The binder covers a patch of loops and neighbouring strands on its target, a Rieske (2Fe-2S) protein from Bacteroidota. This surface mixes nonpolar side chains with charged ones and exposed backbone.

Target sequence: MQRRKFIKTACMGAACCVAGGSALLQGCGTAVYYAEYQLTGKRLAVEKSAFQYTTKKGELHERMFVLVKPTGAAFPISLYRTPEGYTACLMRCSHQACEVEVQGSRYACPCHGSEFDIYGTALNGPADQPLQTFKLEENETQIFILLP

Starting binder sequence: DDKERIVRQLQEQLRRNQRRYRYLRAERQQIYRERRRARRQGGGGAAARARAKAQQQLEEQLQILFWQIMNLKYQLKRLLQQLQQ

The predicted pose of the binder on its target:
Amino acid sequence: MQRRKFIKTACMGAACCVAGGSALLQGCGTAVYYAEYQLTGKRLAVEKSAFQYTTKKGELHERMFVLVKPTGAAFPISLYRTPEGYTACLMRCSHQACEVEVQGSRYACPCHGSEFDIYGTALNGPADQPLQTFKLEENETQIFILLP
Amino acid sequence: DDKERIVRQLQEQLRRNQRRYRYLRAERQQIYRERRRARRQGGGGAAARARAKAQQQLEEQLQILFWQIMNLKYQLKRLLQQLQQ
């Protein structure tokens, strides 16, 4: 098996945006972060600032995703930044209901190797149905996950 | 003025990259559906390996575009904030 070389390039991307500014893209290798939330009825509110943190050196970092797990929920919801905005996927594998994990820009099921993209679309493995997704609303500071 | 010109250039670049990202994502999903259908029908061998390689190549291109788009969005956010000061 051959390794892809682009992973190192992507992780070094903090200065890759050269059009008159610096980008702070040092979120590579960031551990899973569970965002605080407010649940009102069927609306699960998450602050957009949950995607940002500052290191001890004062460097601003942005997370690519956060997890939200309301009290009593069996599975977390992944709130993932996309080129179009955000997506929200229930981290429950559609094959046999194992909890999936975020691996880069995919969800991977550890039980039987099913894979899904960040939109929940099945890519590989025995799963042939998408992850459950949620409709989103947002304002300037918050993202609202609309629970069914 | 120079910041406004740069903003317009970045906005145009962002739109182009977002269109390409959507297009390539659709192609990857089509290849995945073809692979799944072939698997159920007992397909294998060279054709199956070729489709898997094509999907992997699209995944690599999508990863590059993903980072480029997220960087452009960050640059635009910062520049637009500076223009409002």
């Amino acid at each position: 098996m051959q390794r892809r070389k682009f992973i190192k390039t992507a992780c070094m991307g903090a200065a890759c945006c050269v059009a008159g500014g610096s980008a702070l893209l040092q979120g590579c290798g960031t551990a899973v972060y569970y965002a605080e939330y407010q649940l009102t009825g069927k609306r699960l509110a998450v602050e957009k600032s949950a995607f940002q943190y500052t290191t001890k050196k004062g460097e601003l970092h942005e997370r690519m995703f956060v997890l939200v797990k309301p009290t009593g929920a069996a599975f977390p919801i992944s709130l993932y930044r996309t080129p179009e905005g955000y997506t929200a996927c229930l981290m429950r594998c559609s094959h046999q209901a194992c909890e999936v994990e975020v691996q880069g820009s995919r969800y991977a099921c550890p039980c039987h190797g099913s894979e899904f993209d960040i939109y929940g679309t099945a890519l590989n493995g025995p799963a042939d149905q998408p992850l459950q997704t949620f409709k989103l609303e947002e304002n300037e500071t918050q993202i609202f996950i609309l629970l069914p | 003025d120079d910041k406004e010109r740069i903003v317009r250039q970045l906005q145009e670049q962002l739109r182009r990259n977002q269109r390409r990202y959507r297009y390539l994502r659709a192609e990857r999903q089509q290849i995945y559906r073809e692979r799944r259908r072939a698997r159920r029908q007992g397909g294998g061998g060279a054709a199956a390996r070729a489709r898997a390689k094509a999907q992997q190549q699209l995944e690599e291109q999508l990863q590059i575009l993903f980072w480029q788009i997220m960087n452009l969005k960050y640059q635009l956010k910062r520049l637009l904030q500076q223009l409002q000061q």

The binder is an 85-residue minibinder. Its helix 1 runs past target P83, Y119, L123 and D128, while helix 2 lies against target M64, R81, P83 and R106. All structures and binding outcomes here are computed rather than measured, and may be mistaken. Each trial alters the baseline, meaning the best design so far.

## Trial 1: E59N/F66Y

Q: On binder helix 2, E59 forms a salt bridge with target R106, and F66 rests against target M64, P83 and I118. Is a colleague right to expect poorer binding from E59N/F66Y?

A: No, it is predicted to bind more strongly and becomes the baseline. N59 only grazes target R106 and L123. Y66 keeps the old ring's contacts, adds target Y80 and hydrogen-bonds to the backbone of target R81. Its hydroxyl plausibly anchors the ring, but neither change can be credited alone.

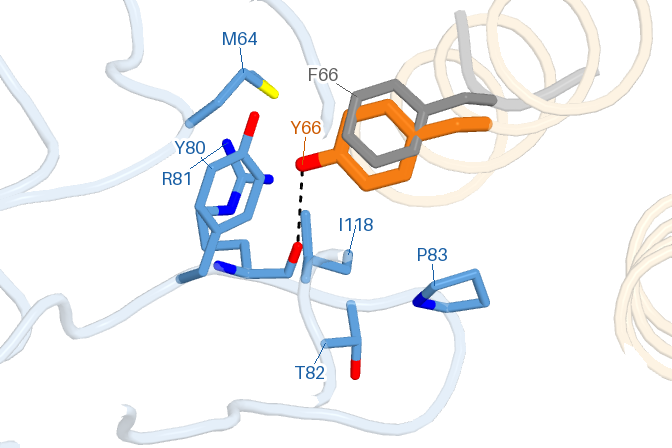
F66Y near target M64, Y80, R81, P83 and I118, with the old side chain gray, the new one orange and target residues blue. Dashes in these pictures mark polar contacts in a single prediction; the discussion ignores those that don't recur across predictions.

## Trial 2: M70Q

Q: Binder M70, on helix 2, lies against target M64, R81, T82 and P83. True or false: M70Q would boost affinity.

A: False; predicted affinity falls steeply, and the baseline stands. The variant has no reliable placement on the target. Glutamine is close to methionine in size, so the likely problem is a polar amide where nonpolar packing is needed.

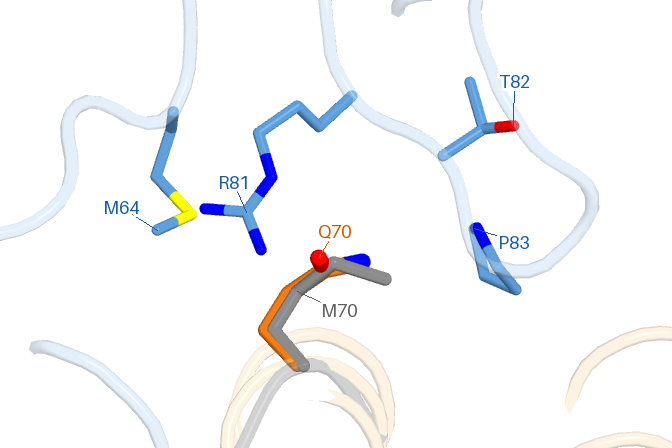
M70Q with target M64, R81, T82 and P83.

## Trial 3: R35E

Q: Binder R35, on helix 1, just brushes target L123 and N124. If R35E were adopted, would it be worth keeping?

A: No, modelled binding declines sharply. E35 makes no lasting contact, and the binder shifts. Reversing the charge may be unfavorable on a helix that faces acidic target residues such as D117 and D128.

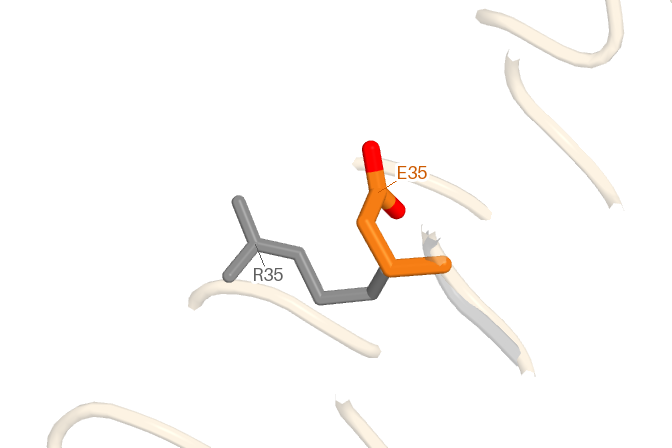
R35E on the binder, with no target residue near enough to draw.

## Trial 4: Q63L

Q: Binder Q63, on helix 2, lightly touches target G20, G104, S105 and R106. Could Q63L give a tighter hold?

A: No, the predicted hold is far looser, so Q63 stays. The binder adopts a different pose, with L63 against target Y80, T82, S105 and I118. Burying the leucine may come at the expense of the original arrangement.

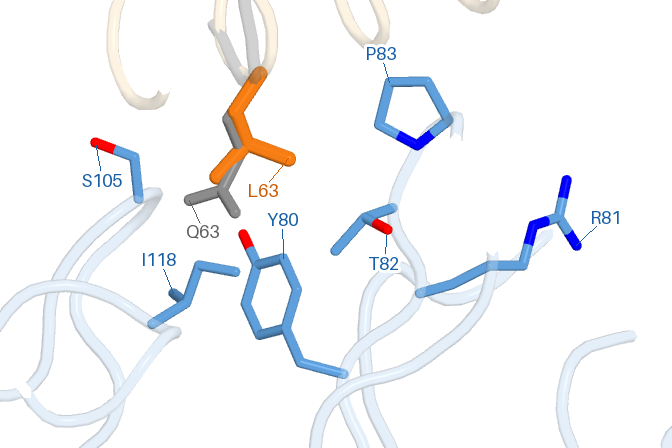
Q63L with target Y80, T82, S105 and I118.

## Trial 5: R35Y

Q: R35Y puts an aromatic ring where binder R35 skims target L123 and N124. A colleague thinks it binds more poorly than the baseline. Is that so?

A: Yes, computed binding is weaker, and R35 stays. Y35 finds no stable partner. The contacts explain little, but both replacements fit a useful positive charge here: removing it costs something, and reversing it costs more.

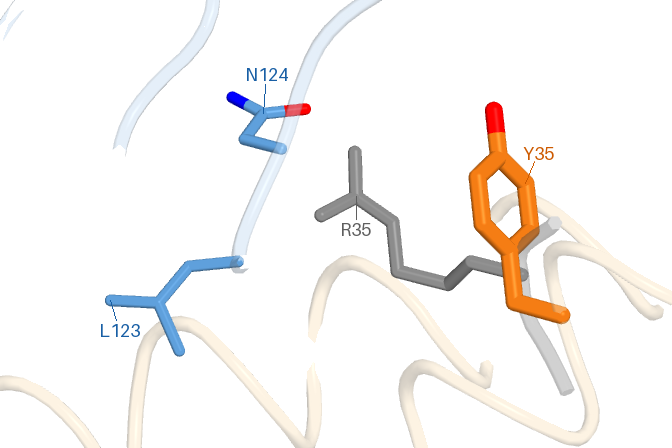
R35Y with target L123 and N124.

## Trial 6: R25M

Q: Binder R25, on helix 1, forms a salt bridge with target D117 and leans on target Y119. True or false: R25M would raise affinity.

A: False; expected affinity drops greatly, and the change is discarded. No dependable pose emerges. Methionine retains a long side chain but cannot pair with aspartate, which suggests that the charged tip matters.

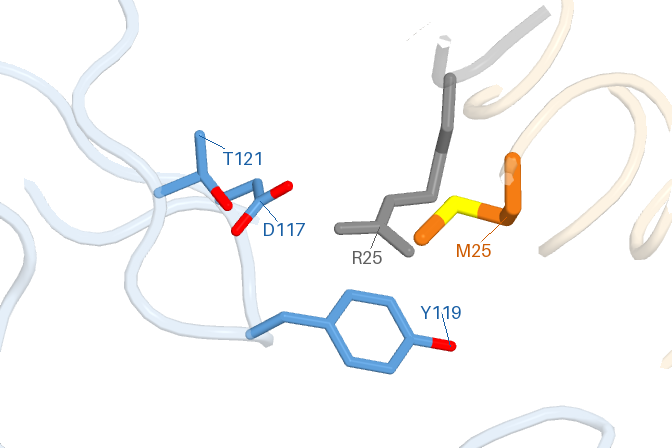
R25M with target D117, Y119 and T121.

## Trial 7: N59W

Q: Binder N59 makes only glancing contact with target R106 and L123. Would N59W be worth keeping for binding purposes?

A: No, predicted binding declines, so N59 remains. W59 packs against both residues, but the binder shifts. Binder Q63 gains a hydrogen bond to target S105, while binder R28 and Q55 lose their contacts with target L123, and binder M70 loses target M64. The bulky ring seems to fit by displacing other interactions.

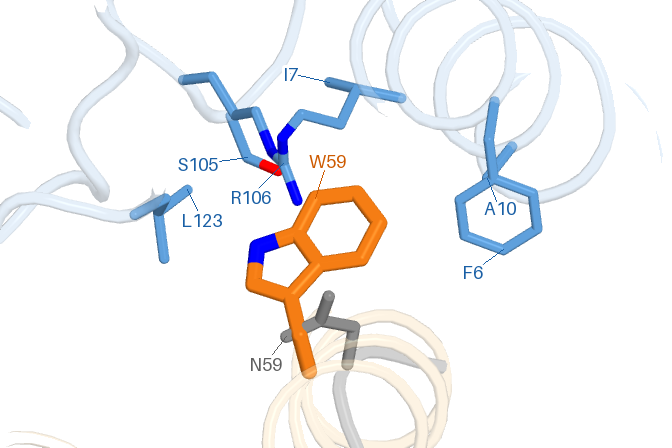
N59W with target F6, I7, A10, S105, R106 and L123.

## Trial 8: R36M

Q: In the baseline, binder R36 on helix 1 scarcely reaches target D128. Could R36M tighten the hold?

A: No, the modelled hold stays similar, and the baseline is unchanged. M36 has no persistent contact with the target. The arginine's marginal contact probably contributes little in this design.

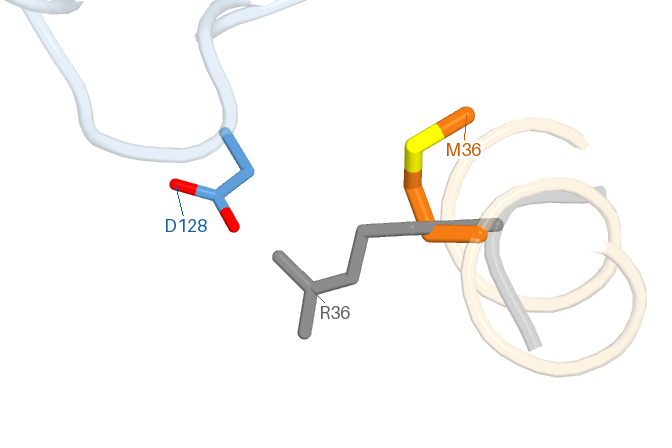
R36M with target D128.

## Trial 9: Y21N

Q: Binder Y21, on helix 1, sits against target P83 and Y119. Is it true, as a colleague thinks, that Y21N weakens binding?

A: Yes, binding is predicted to be much weaker, and Y21 stays. The variant cannot be placed with confidence. Aromatic rings pack well against proline and tyrosine, and a small polar asparagine probably cannot replace that broad face.

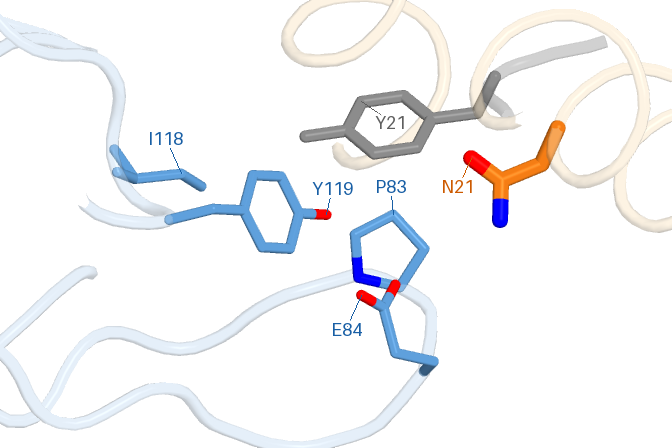
Y21N with target P83, E84, I118 and Y119.

## Trial 10: Y74F

Q: Binder Y74, on helix 2, rests on target E62. True or false: Y74F would increase affinity.

A: True, predicted affinity goes up, and Y74F joins the baseline. F74 keeps the contact with target E62 and also meets target L60. Without its hydroxyl, the ring may settle more easily beside the nonpolar leucine.

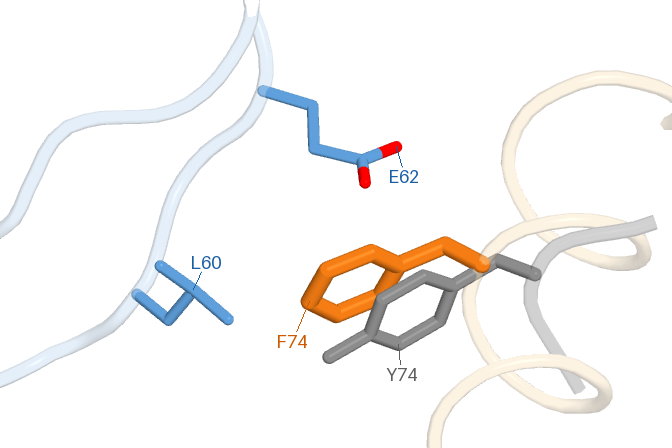
Y74F with target L60 and E62.

## Trial 11: Y21R/R25T

Q: Binder Y21 lies against target P83 and Y119. Binder R25 pairs with target D117, touches Y119 and hydrogen-bonds to T121. If Y21R/R25T were adopted, would it be worth keeping?

A: No, computed binding declines severely, and no trustworthy pose is found. Position 21 loses its ring, and threonine lacks arginine's reach and charge. Either loss could be responsible, as the earlier single changes suggest, but this trial cannot separate them.

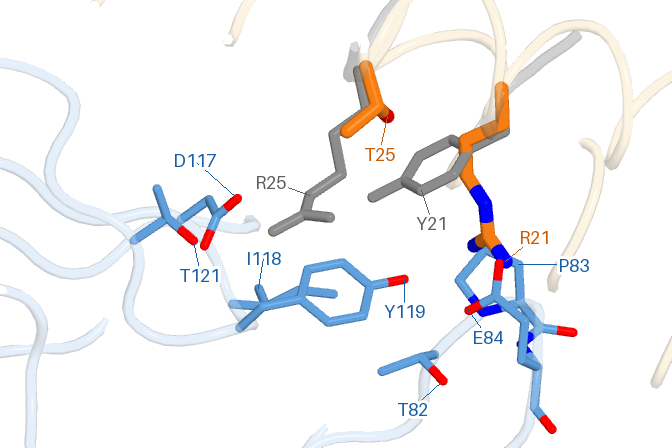
Y21R/R25T with target P83, D117, Y119 and T121.

## Trial 12: W67M

Q: Binder W67, on helix 2, presses against target M64. Could W67M give the binder a firmer grip?

A: Yes, the predicted grip is firmer, and W67M is carried forward. M67 only brushes target M64, and binder M70 loses its contact with that residue. The contacts do not explain the gain; perhaps a smaller, flexible side chain is easier to accommodate.

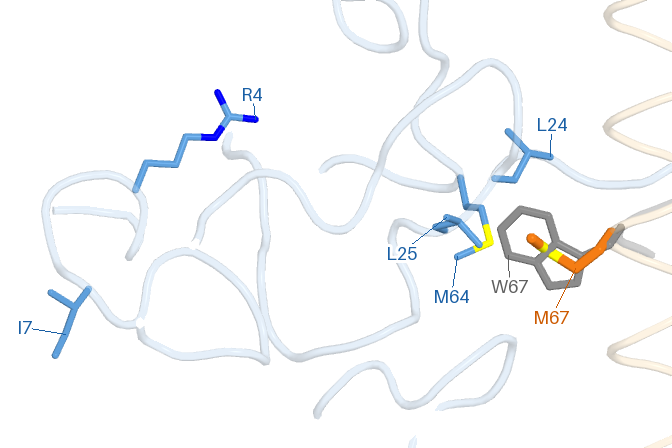
W67M with target R4, I7, L24, L25 and M64.

## Trial 13: R28K/R36K

Q: On binder helix 1, R28 forms a salt bridge with target D117 and rests on target L123. Binder R36 now lies against target D128 and hydrogen-bonds to its backbone. A colleague expects R28K/R36K to bind more poorly. Do you agree?

A: Yes, modelled binding is far poorer, so both arginines stay. K28 keeps the salt bridge but loses target L123, and K36 has no stable contact. Binder R25 loses its bonds to target D117 and T121, binder Y32 trades target A122 for T121, and binder Y21 gains a hydrogen bond to target Y119. Charge alone appears insufficient, and arginine's flat, hydrogen-bonding tip may matter. Neither change is tested alone, and R36M belongs to an earlier baseline.

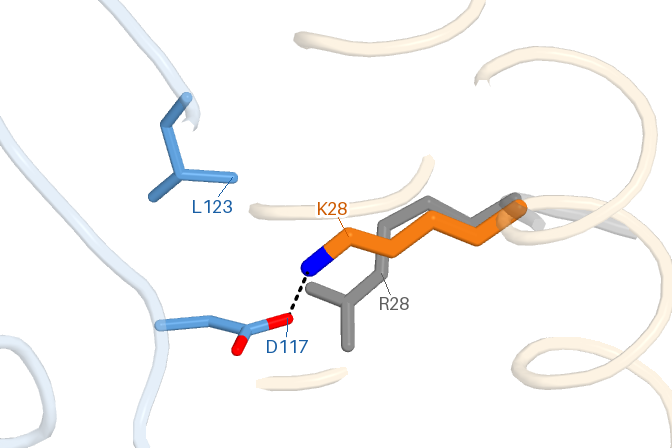
R28K with target D117 and L123.

## Trial 14: M70Q

Q: With Y74F and W67M in place, binder M70 contacts target R81, T82 and P83. True or false: M70Q would boost affinity in this setting.

A: False; predicted affinity again plunges, and M70 stays. Once more there is no reliable pose. Since the baseline methionine no longer packs against target M64, its value probably lies in covering target R81 to P83.

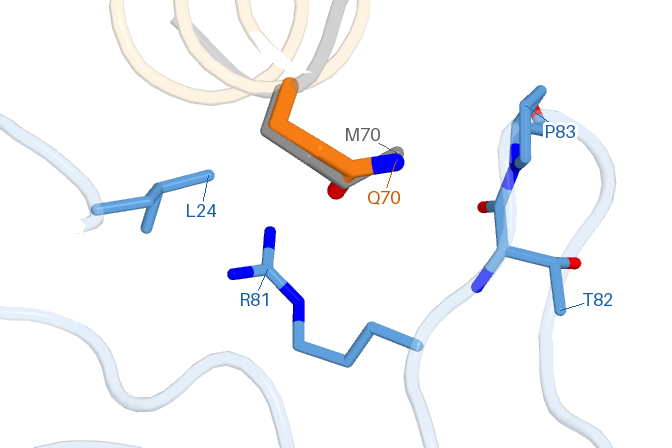
M70Q with target L24, R81, T82 and P83.

## Trial 15: Q63D

Q: Binder Q63 now grazes target G104, S105 and R106. Would Q63D be worth adopting for binding?

A: Not especially; expected binding barely changes, and the baseline keeps Q63. D63 hydrogen-bonds to target S105 and forms a salt bridge with target R106. That arginine also gains a backbone hydrogen bond with binder N59, but ends up near the like charge of binder R28. Repulsion and the cost of stripping water from aspartate may cancel the gains.

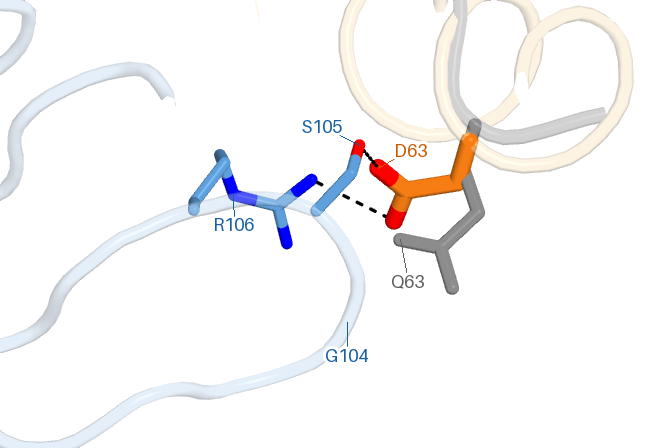
Q63D with target G104, S105 and R106.

## Trial 16: G43D

Q: Binder G43, in the loop between the helices, has no regular contact with the target. Could G43D tighten the hold?

A: No, the computed hold stays similar, and G43 remains. D43 likewise finds no partner, although binder M70 regains contact with target M64. This loop position probably faces solvent, where aspartate is easily tolerated.

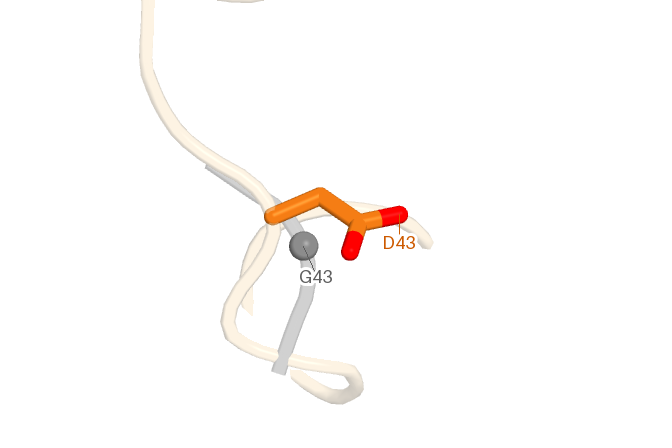
G43D on the binder, with no target residue near enough to draw.

## What the target wants

The best design overall carries E59N/F66Y/W67M/Y74F. It is predicted to bind far better than the starting design, and its interface is modelled with confidence.

Final binder sequence: DDKERIVRQLQEQLRRNQRRYRYLRAERQQIYRERRRARRQGGGGAAARARAKAQQQLNEQLQILYMQIMNLKFQLKRLLQQLQQ

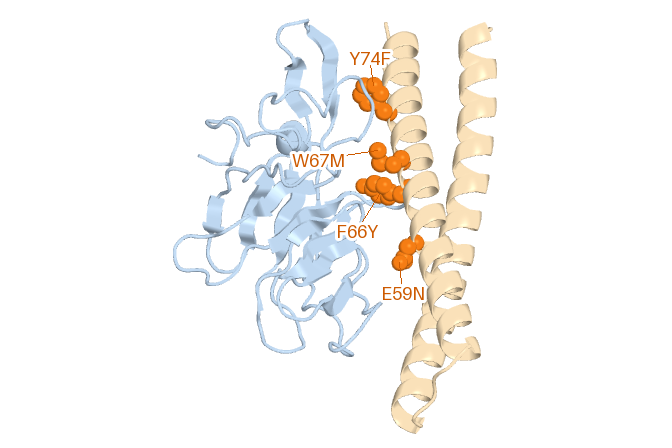
The whole final complex, with the target pale blue, the binder pale orange and side chains that differ from the start as orange spheres.

On binder helix 1, the predictions favor an aromatic ring at 21 against target P83 and Y119, and arginine at 25 paired with target D117. They also favor keeping arginine at 35 despite its sparse contacts, and arginines at 28 and 36 over a pair of lysines.

On binder helix 2, they favor methionine at 70 over target R81 to P83, phenylalanine at 74 beside target L60 and E62, and methionine over tryptophan at 67. Asparagine at 59 and tyrosine at 66 are favored as a pair, with the tyrosine bonded to the target's backbone.

The predictions argue against a polar amide at binder position 21 or 70, loss of positive charge at 25 or 35, a bulky ring at 59, and leucine at 63, where polar side chains fare better. Added contacts are no guarantee of better predicted binding, particularly when the binder moves to make them.